# Nanobody edits against a Microlunatus Fido domain protein

A phenylalanine in a loop of the target is the landmark of this site. The target is a Fido domain-containing protein from Microlunatus, possibly just one domain of it, and the binder is a nanobody. Every structure and binding effect described here is computed, not measured.

Target sequence: MTLRDPGLLAGALARPATWAFGTEVYPGLHTKAAALCDAINHSHPLIDGNKRLSWVLTVLFYRRNGHDLATTPDDGEKFVLSVAAGHRELADIASWLEKHSHELPA

Starting nanobody: QVQLQESGGGLVQAGGSLRLSCAASGRTSSITAVGWFRQAPGKEREFVAAINLIGGSTNYADSVKGRFTISRDNAKNTVYLQMNSLKPEDTAVYYCAAASIESSGGLPDYWGQGTQVTVSS

A model of the two together, with the target as the first chain:
Amino acid sequence: MTLRDPGLLAGALARPATWAFGTEVYPGLHTKAAALCDAINHSHPLIDGNKRLSWVLTVLFYRRNGHDLATTPDDGEKFVLSVAAGHRELADIASWLEKHSHELPA
Amino acid sequence: QVQLQESGGGLVQAGGSLRLSCAASGRTSSITAVGWFRQAPGKEREFVAAINLIGGSTNYADSVKGRFTISRDNAKNTVYLQMNSLKPEDTAVYYCAAASIESSGGLPDYWGQGTQVTVSS
């Protein structure tokens, strides 16, 4: 993987924690995951491999928060392609991720 | 580009109510939050209220909590500020502002031209 712009990657990683006018822009786990996935696919911090990066980072985001994605690699790839193509609103991304995630045992 | 247009300002007696509207046009899909600011003569512009367009959470300045309510109508790309129990110190020009996905630090990217609210004693 080759970074096109480290600032774009840093910006995308920071997006879930964004505040505006004293309001949390992306409230809740699944909305934050959606914001991360969306940001990577649309800011293109890598020369290529941004779709794969977005999936890996989304999985890692869930795991850091005690969750995992319960889907096949094929379904995950189809999902990320739909995000990158601009076919999904953020709420739809969050809903899909919620349906396909589950809490990990303690 | 996003354009914001305020309406609903006017003259009202103390204790009265007004509802301000902020209609957004242009590339509105990138807007994540809308807020109201106000500026009285000789004073700095100050925050009044804001609403997050993604999760619907709100924030209010202490001076307006319990009296003002911000809400939205996504079908019309319009945000409202219901102002109740108005006081003379609420007299100001009220500005609508919006932050986009691309804004840095959550600062406003877009501003309306303002609408005058005058509260008489």

Residues are numbered sequentially along each chain, not by an antibody scheme. At the start, the target's Phe21 is surrounded by the binder's Ala33, Phe37, Ala50, Ala99 and Pro108, while CDR2 lies along the target's Gly22 to Tyr26. All edits are in the binder, and each variant is built on and compared with the best design so far.

## Ala50→Asn

Ala50 in CDR2 rests against the target's Phe21. With asparagine there, predicted affinity falls. No reliable pose emerges, but a larger, polar amide probably sits badly against the nonpolar ring.

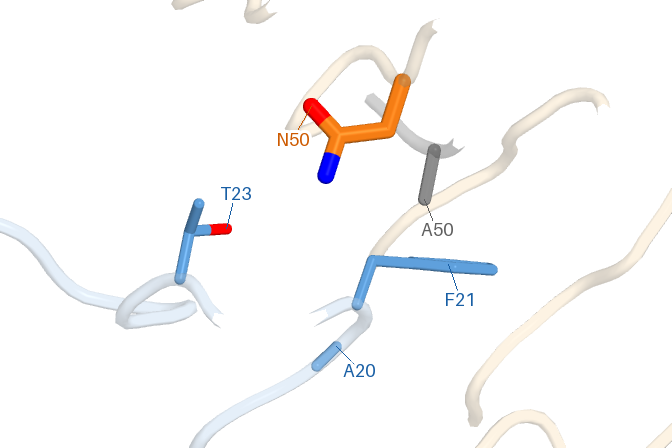
Ala50→Asn near the target's Ala20, Phe21 and Thr23, with the old side chain gray, the new one orange and target residues blue. In every panel, a dashed line is a polar contact in that particular model; the description keeps to bonds found in a majority of the models.

## Ala99→Lys

Ala99 in CDR3 also contacts the target's Phe21. The predicted effect of lysine is negative. The binding pose is uncertain, and a long, charged side chain may crowd the ring.

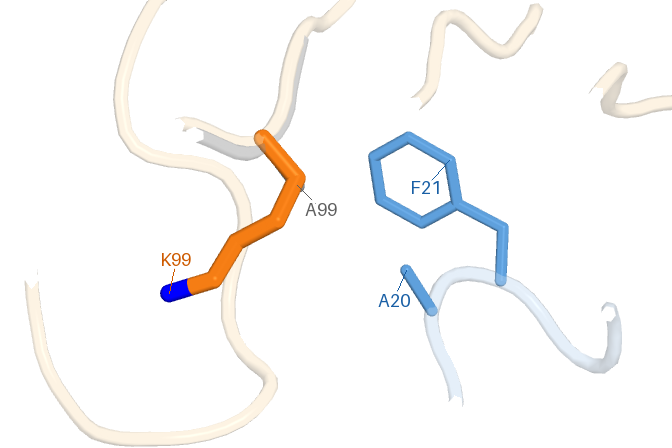
Ala99→Lys, laid onto the earlier design's pose, with the target's Ala20 and Phe21.

## Ala99→Leu

Leucine offers a nonpolar replacement for the same alanine beside the target's Phe21. Predicted affinity decreases, again without a dependable pose. Since leucine is uncharged, bulk is the likelier shared problem.

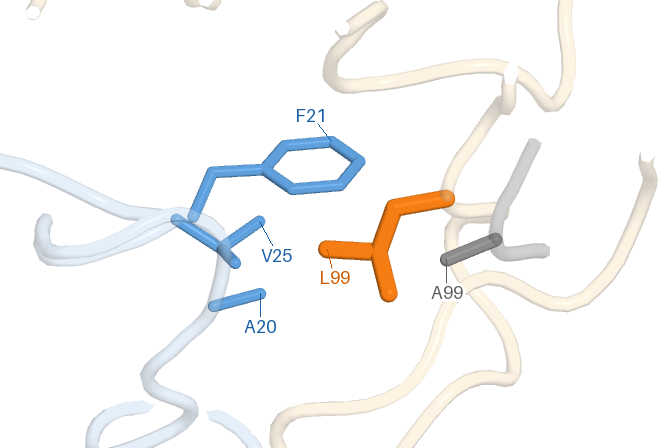
Ala99→Leu with the target's Ala20, Phe21 and Val25.

## Gly106→Leu

Gly106 in CDR3 grazes the target's Trp19, Ala20 and Phe21. The leucine variant is less likely to bind, by the model. It cannot be placed with confidence; the loop may need glycine's small size or flexibility.

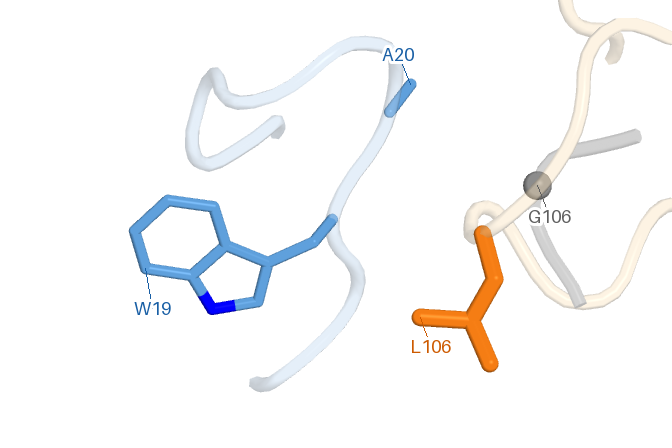
Gly106→Leu with the target's Trp19 and Ala20.

## Asn59→Arg

Asn59 in CDR2 hydrogen-bonds to the backbone of the target's Phe21 and lies against Gly22. Arginine lowers predicted affinity. The pose is unresolved, though arginine may be too long to reproduce that close backbone contact.

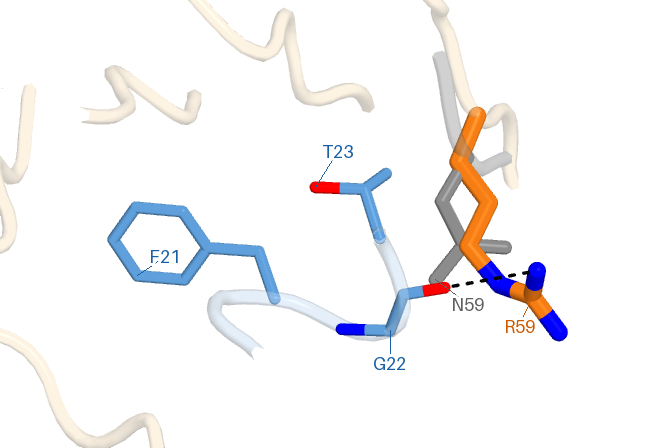
Asn59→Arg with the target's Phe21, Gly22 and Thr23.

## Ala50→Gly and Ser57→Thr

Ala50 contacts the target's Phe21, while Ser57 in CDR2 only brushes Thr23 and Glu24. Together the edits have a negative predicted effect. With no trustworthy pose, neither can be singled out, and the starting design remains the best so far.

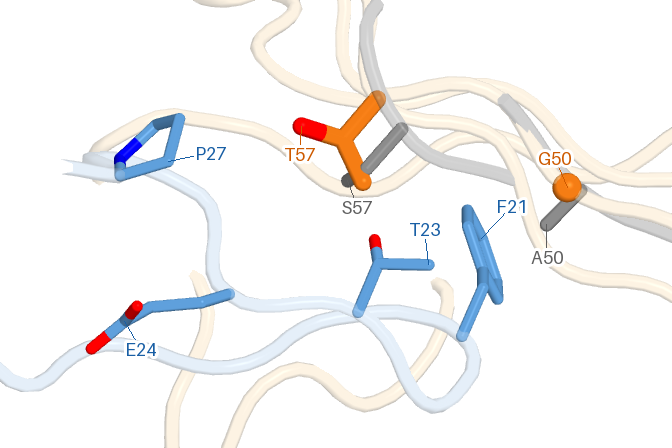
Ser57→Thr and Ala50→Gly with the target's Phe21, Thr23, Glu24 and Pro27.

## Asn52→Ser and Thr58→Tyr

In CDR2, Asn52 hydrogen-bonds to the backbone of the target's Glu24 and Val25 and leans on Val25. Thr58 has only marginal contact with the target's Thr23. Predicted affinity rises, and both edits are carried forward.

Ser52 keeps the Val25 bond and packing, while Tyr58 stays peripheral. The binder's Ser57 now bonds to the Glu24 backbone, Asn59 adds a bond to the Gly22 backbone, and Ile54 meets Val25. The shorter serine may let CDR2 settle closer, although the credit belongs to the pair.

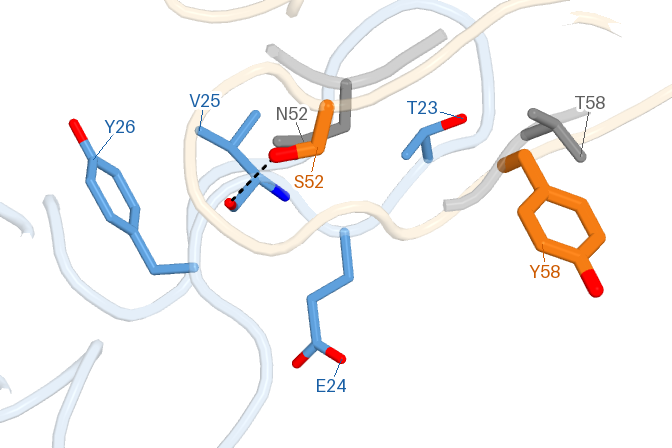
Asn52→Ser and Thr58→Tyr with the target's Thr23, Glu24, Val25 and Tyr26.

## Asn59→Asp

Asn59 now bonds to the backbone of the target's Phe21 and Gly22. With aspartate, predicted affinity falls sharply and no convincing pose remains. Aspartate cannot donate a side-chain hydrogen bond as asparagine does, which may matter in this particular arrangement.

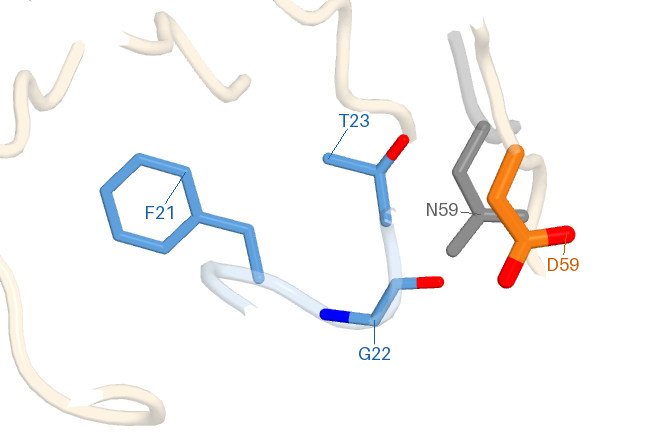
Asn59→Asp with the target's Phe21, Gly22 and Thr23.

## Tyr58→Phe and Ala99→Gly

Tyr58 skims the target's Thr23, and Ala99 supports Phe21. The predicted effect is strongly negative, and the pose is uncertain. Losing alanine's methyl group could loosen the fit around the ring, but the missing tyrosine hydroxyl could also contribute.

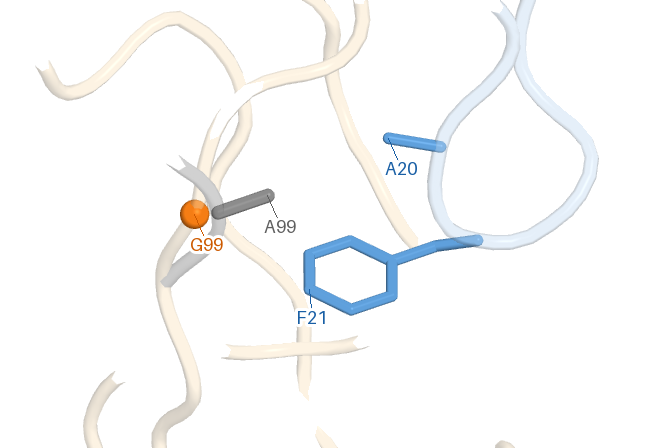
Ala99→Gly, laid onto the earlier design's pose, with the target's Ala20 and Phe21.

## Ala50→Gly

This time the alanine against the target's Phe21 becomes glycine with no accompanying edit. Predicted affinity increases, and Gly50 is kept.

Gly50 makes only faint contact with the target's Phe21 and Thr23. The binder's Ala97 now reaches Phe21, while Asn59 loses its bond to that residue's backbone. Removing the methyl group plausibly lets the ring seat deeper, at least with Ser52 and Tyr58 present.

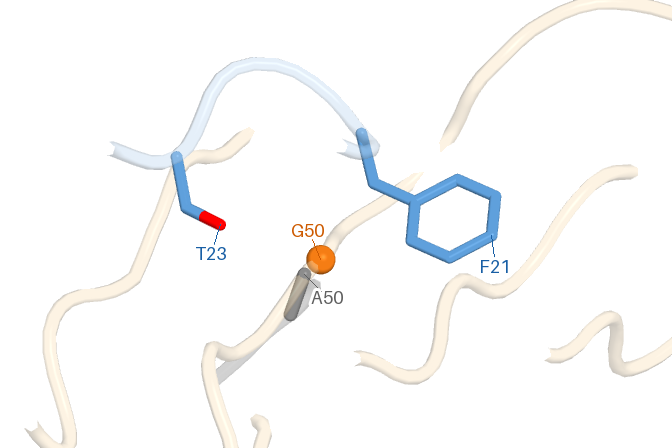
Ala50→Gly with the target's Phe21 and Thr23.

## Asn59→Gly and Gly106→Pro

Asn59 lies against the target's Gly22, and Gly106 lightly touches the stretch from Thr18 to Phe21. By the model, this variant is far less likely to bind.

Both new residues make only slight contact. The binder's Ala97 leaves Phe21 and Ile101 leaves the target's Arg15. New contacts from Phe47 to Gly22, Ile54 to Thr31 and Ser57 to Thr23 apparently do not compensate. Either edit could have shifted the fit.

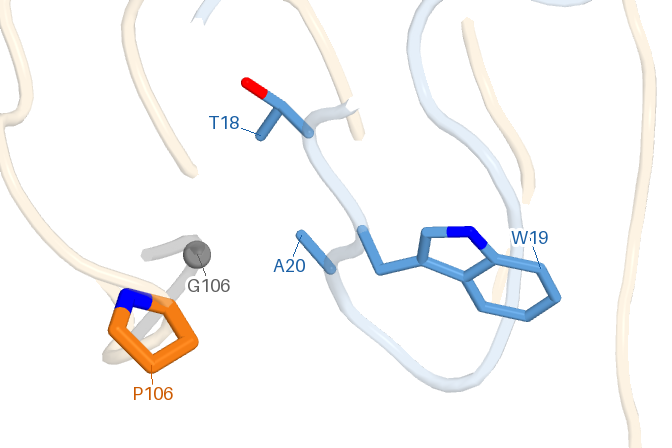
Gly106→Pro with the target's Thr18, Trp19 and Ala20.

## Ser57→Thr

Ser57 hydrogen-bonds to the backbone of the target's Glu24. Threonine has a positive predicted effect and joins the best design so far.

Thr57 retains that bond, adds one to the target's Thr23 and packs against Pro27. The backbone of the binder's Tyr58 also bonds to Thr23. Threonine probably suits this spot because it keeps the hydroxyl and adds a methyl group for nonpolar contact. Gly50 and Thr57 together lowered predicted affinity in the starting design, so their benefit appears to depend on Ser52, Tyr58 or both.

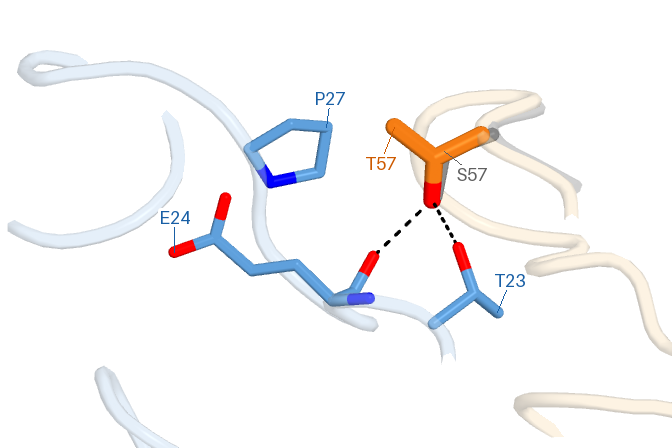
Ser57→Thr with the target's Thr23, Glu24 and Pro27.

## Val34→Met and Gly50→Gln

Val34 in CDR1 and Gly50 both sit at the fringe of the target's Phe21, and Gly50 also brushes Thr23. Predicted affinity decreases steeply, with no reliable pose. Glutamine may crowd the ring, as suspected for asparagine, but methionine's share is unknown.

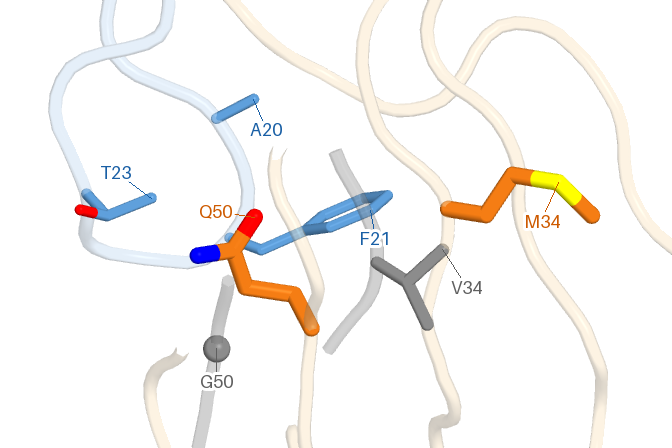
Gly50→Gln and Val34→Met with the target's Ala20, Phe21 and Thr23.

## Ala98→Tyr

Ala98 in CDR3 hardly contacts the target's Phe21. Predicted affinity falls with tyrosine. The new ring gains no real contact, and the neighboring Ala97 loses its hold on Phe21, suggesting that the bulk distorts the pocket.

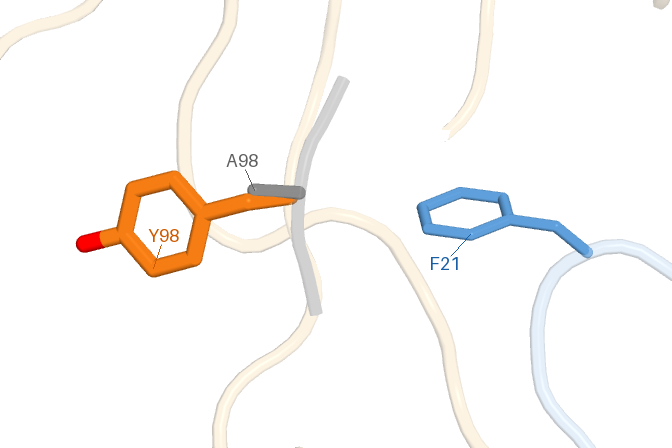
Ala98→Tyr with the target's Phe21.

## Gly55→Val

Gly55 in CDR2 passes lightly by the target's Val25 and Pro27. Valine has a large negative predicted effect. It does pack against Pro27, so the contacts do not explain the loss. The CDR2 turn may need a backbone shape that glycine adopts more easily.

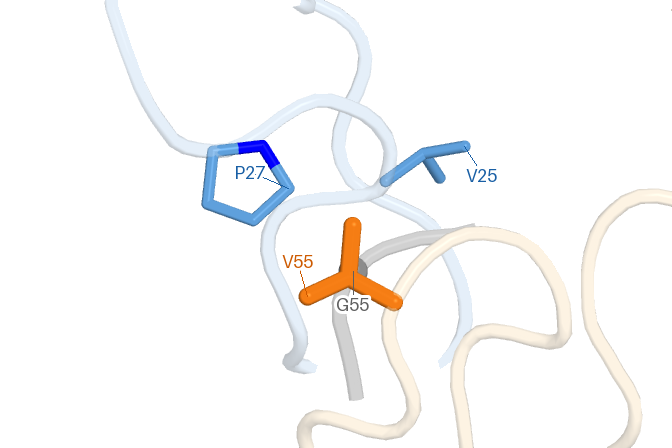
Gly55→Val with the target's Val25 and Pro27.

## Asn59→Asp, with Gly50 and Thr57 present

Asn59 now rests on the target's Gly22 and bonds to its backbone. With aspartate, predicted affinity is essentially unchanged, and the edit is not kept. Asp59 preserves the packing but not the bond. The contrast with the earlier aspartate variant suggests that position 59 matters less once the Phe21 bond is gone and Thr57 helps anchor CDR2.

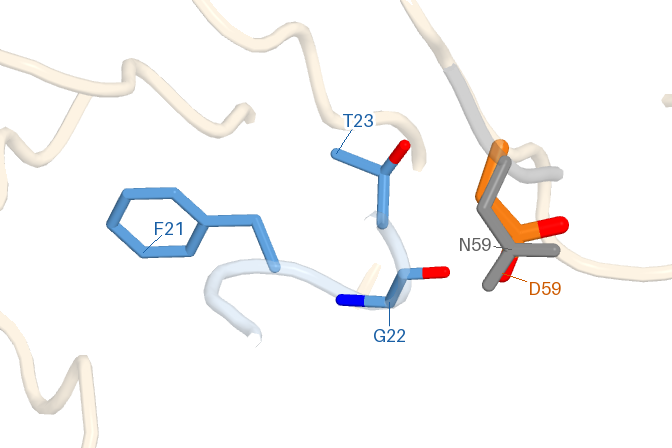
Asn59→Asp with the target's Phe21, Gly22 and Thr23.

## Gly105→Asp

Gly105 in CDR3 just reaches the target's Trp19. The predicted effect of aspartate is neutral, so glycine stays. Asp105 is equally peripheral, and its charge probably faces solvent.

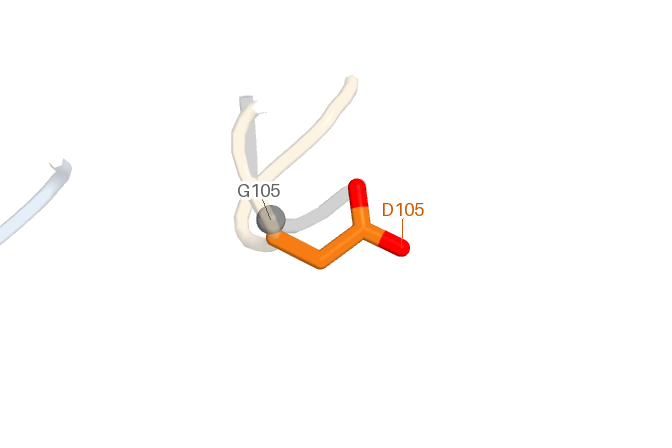
Gly105→Asp, with no target residue close enough to be drawn.

## Asn59→His

Histidine replaces the asparagine that packs and hydrogen-bonds at the target's Gly22. The variant is about as likely to bind, by the model, and Asn59 is retained. Like aspartate, His59 keeps only the packing, which again suggests that the bond is dispensable here.

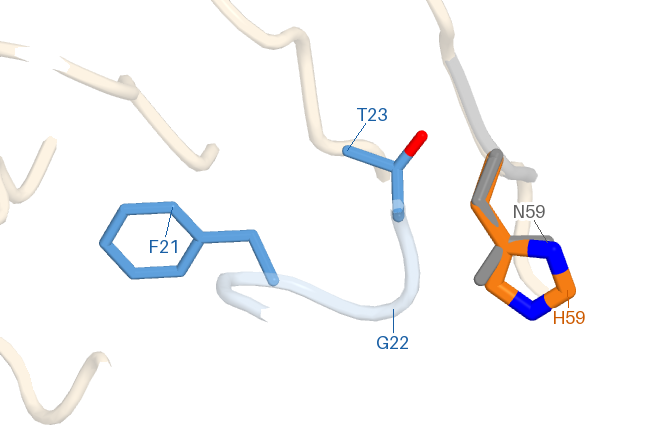
Asn59→His with the target's Phe21, Gly22 and Thr23.

## Val34→Met and Ile54→Ala

Val34 is barely in contact with the target's Phe21, whereas Ile54 in CDR2 spans Val25, Tyr26 and Leu90. Predicted affinity drops a long way.

Met34 remains marginal, and Ala54 reaches only Tyr26. The binder's Ser52 and Tyr58 lose their hydrogen bonds, although Thr32 gains contact with Val25 and Asn59 bonds to the Phe21 backbone again. Lost nonpolar packing is a plausible cause, but Met34 appears only in variants with large predicted losses and cannot be excluded.

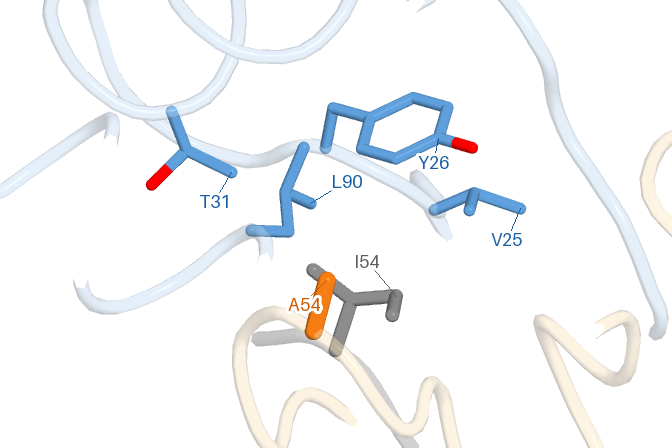
Ile54→Ala with the target's Val25, Tyr26, Thr31 and Leu90.

## The final design

The best design overall carries Ala50→Gly, Asn52→Ser, Ser57→Thr and Thr58→Tyr, all in CDR2. Its predicted affinity is far above that of the start, and its interface is modelled with moderate confidence.

Final nanobody: QVQLQESGGGLVQAGGSLRLSCAASGRTSSITAVGWFRQAPGKEREFVAGISLIGGTYNYADSVKGRFTISRDNAKNTVYLQMNSLKPEDTAVYYCAAASIESSGGLPDYWGQGTQVTVSS

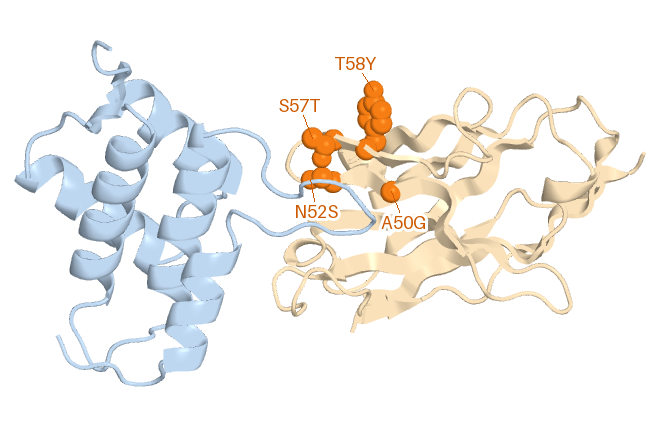
The whole final complex, with the target pale blue, the binder pale orange and side chains that differ from the start as orange spheres.

## What this target wants from a binder

The predictions favor a roomy, nonpolar pocket for the target's Phe21, lined by the binder's Ala33, Phe37, Phe47, Ala97, Ala99 and Pro108, with Gly50 leaving space. At the edge, the binder's Ile101 covers the target's Arg15.

Along the target's Gly22 to Pro27, they favor short hydrogen-bonding side chains: Ser52, introduced together with Tyr58, for the Val25 backbone, and Thr57 for Thr23, the Glu24 backbone and Pro27. Gly50 and Thr57 help only in the designs that already have Ser52 and Tyr58. A sizeable nonpolar residue such as Ile54 appears to suit the target's Val25, Tyr26 and Leu90.

In the final setting, the model tolerates aspartate or histidine at binder position 59 and aspartate at 105, with no gain. It disfavors side chains larger than alanine at 50, 98 and 99, and the replacements tried for Gly55 and Gly106.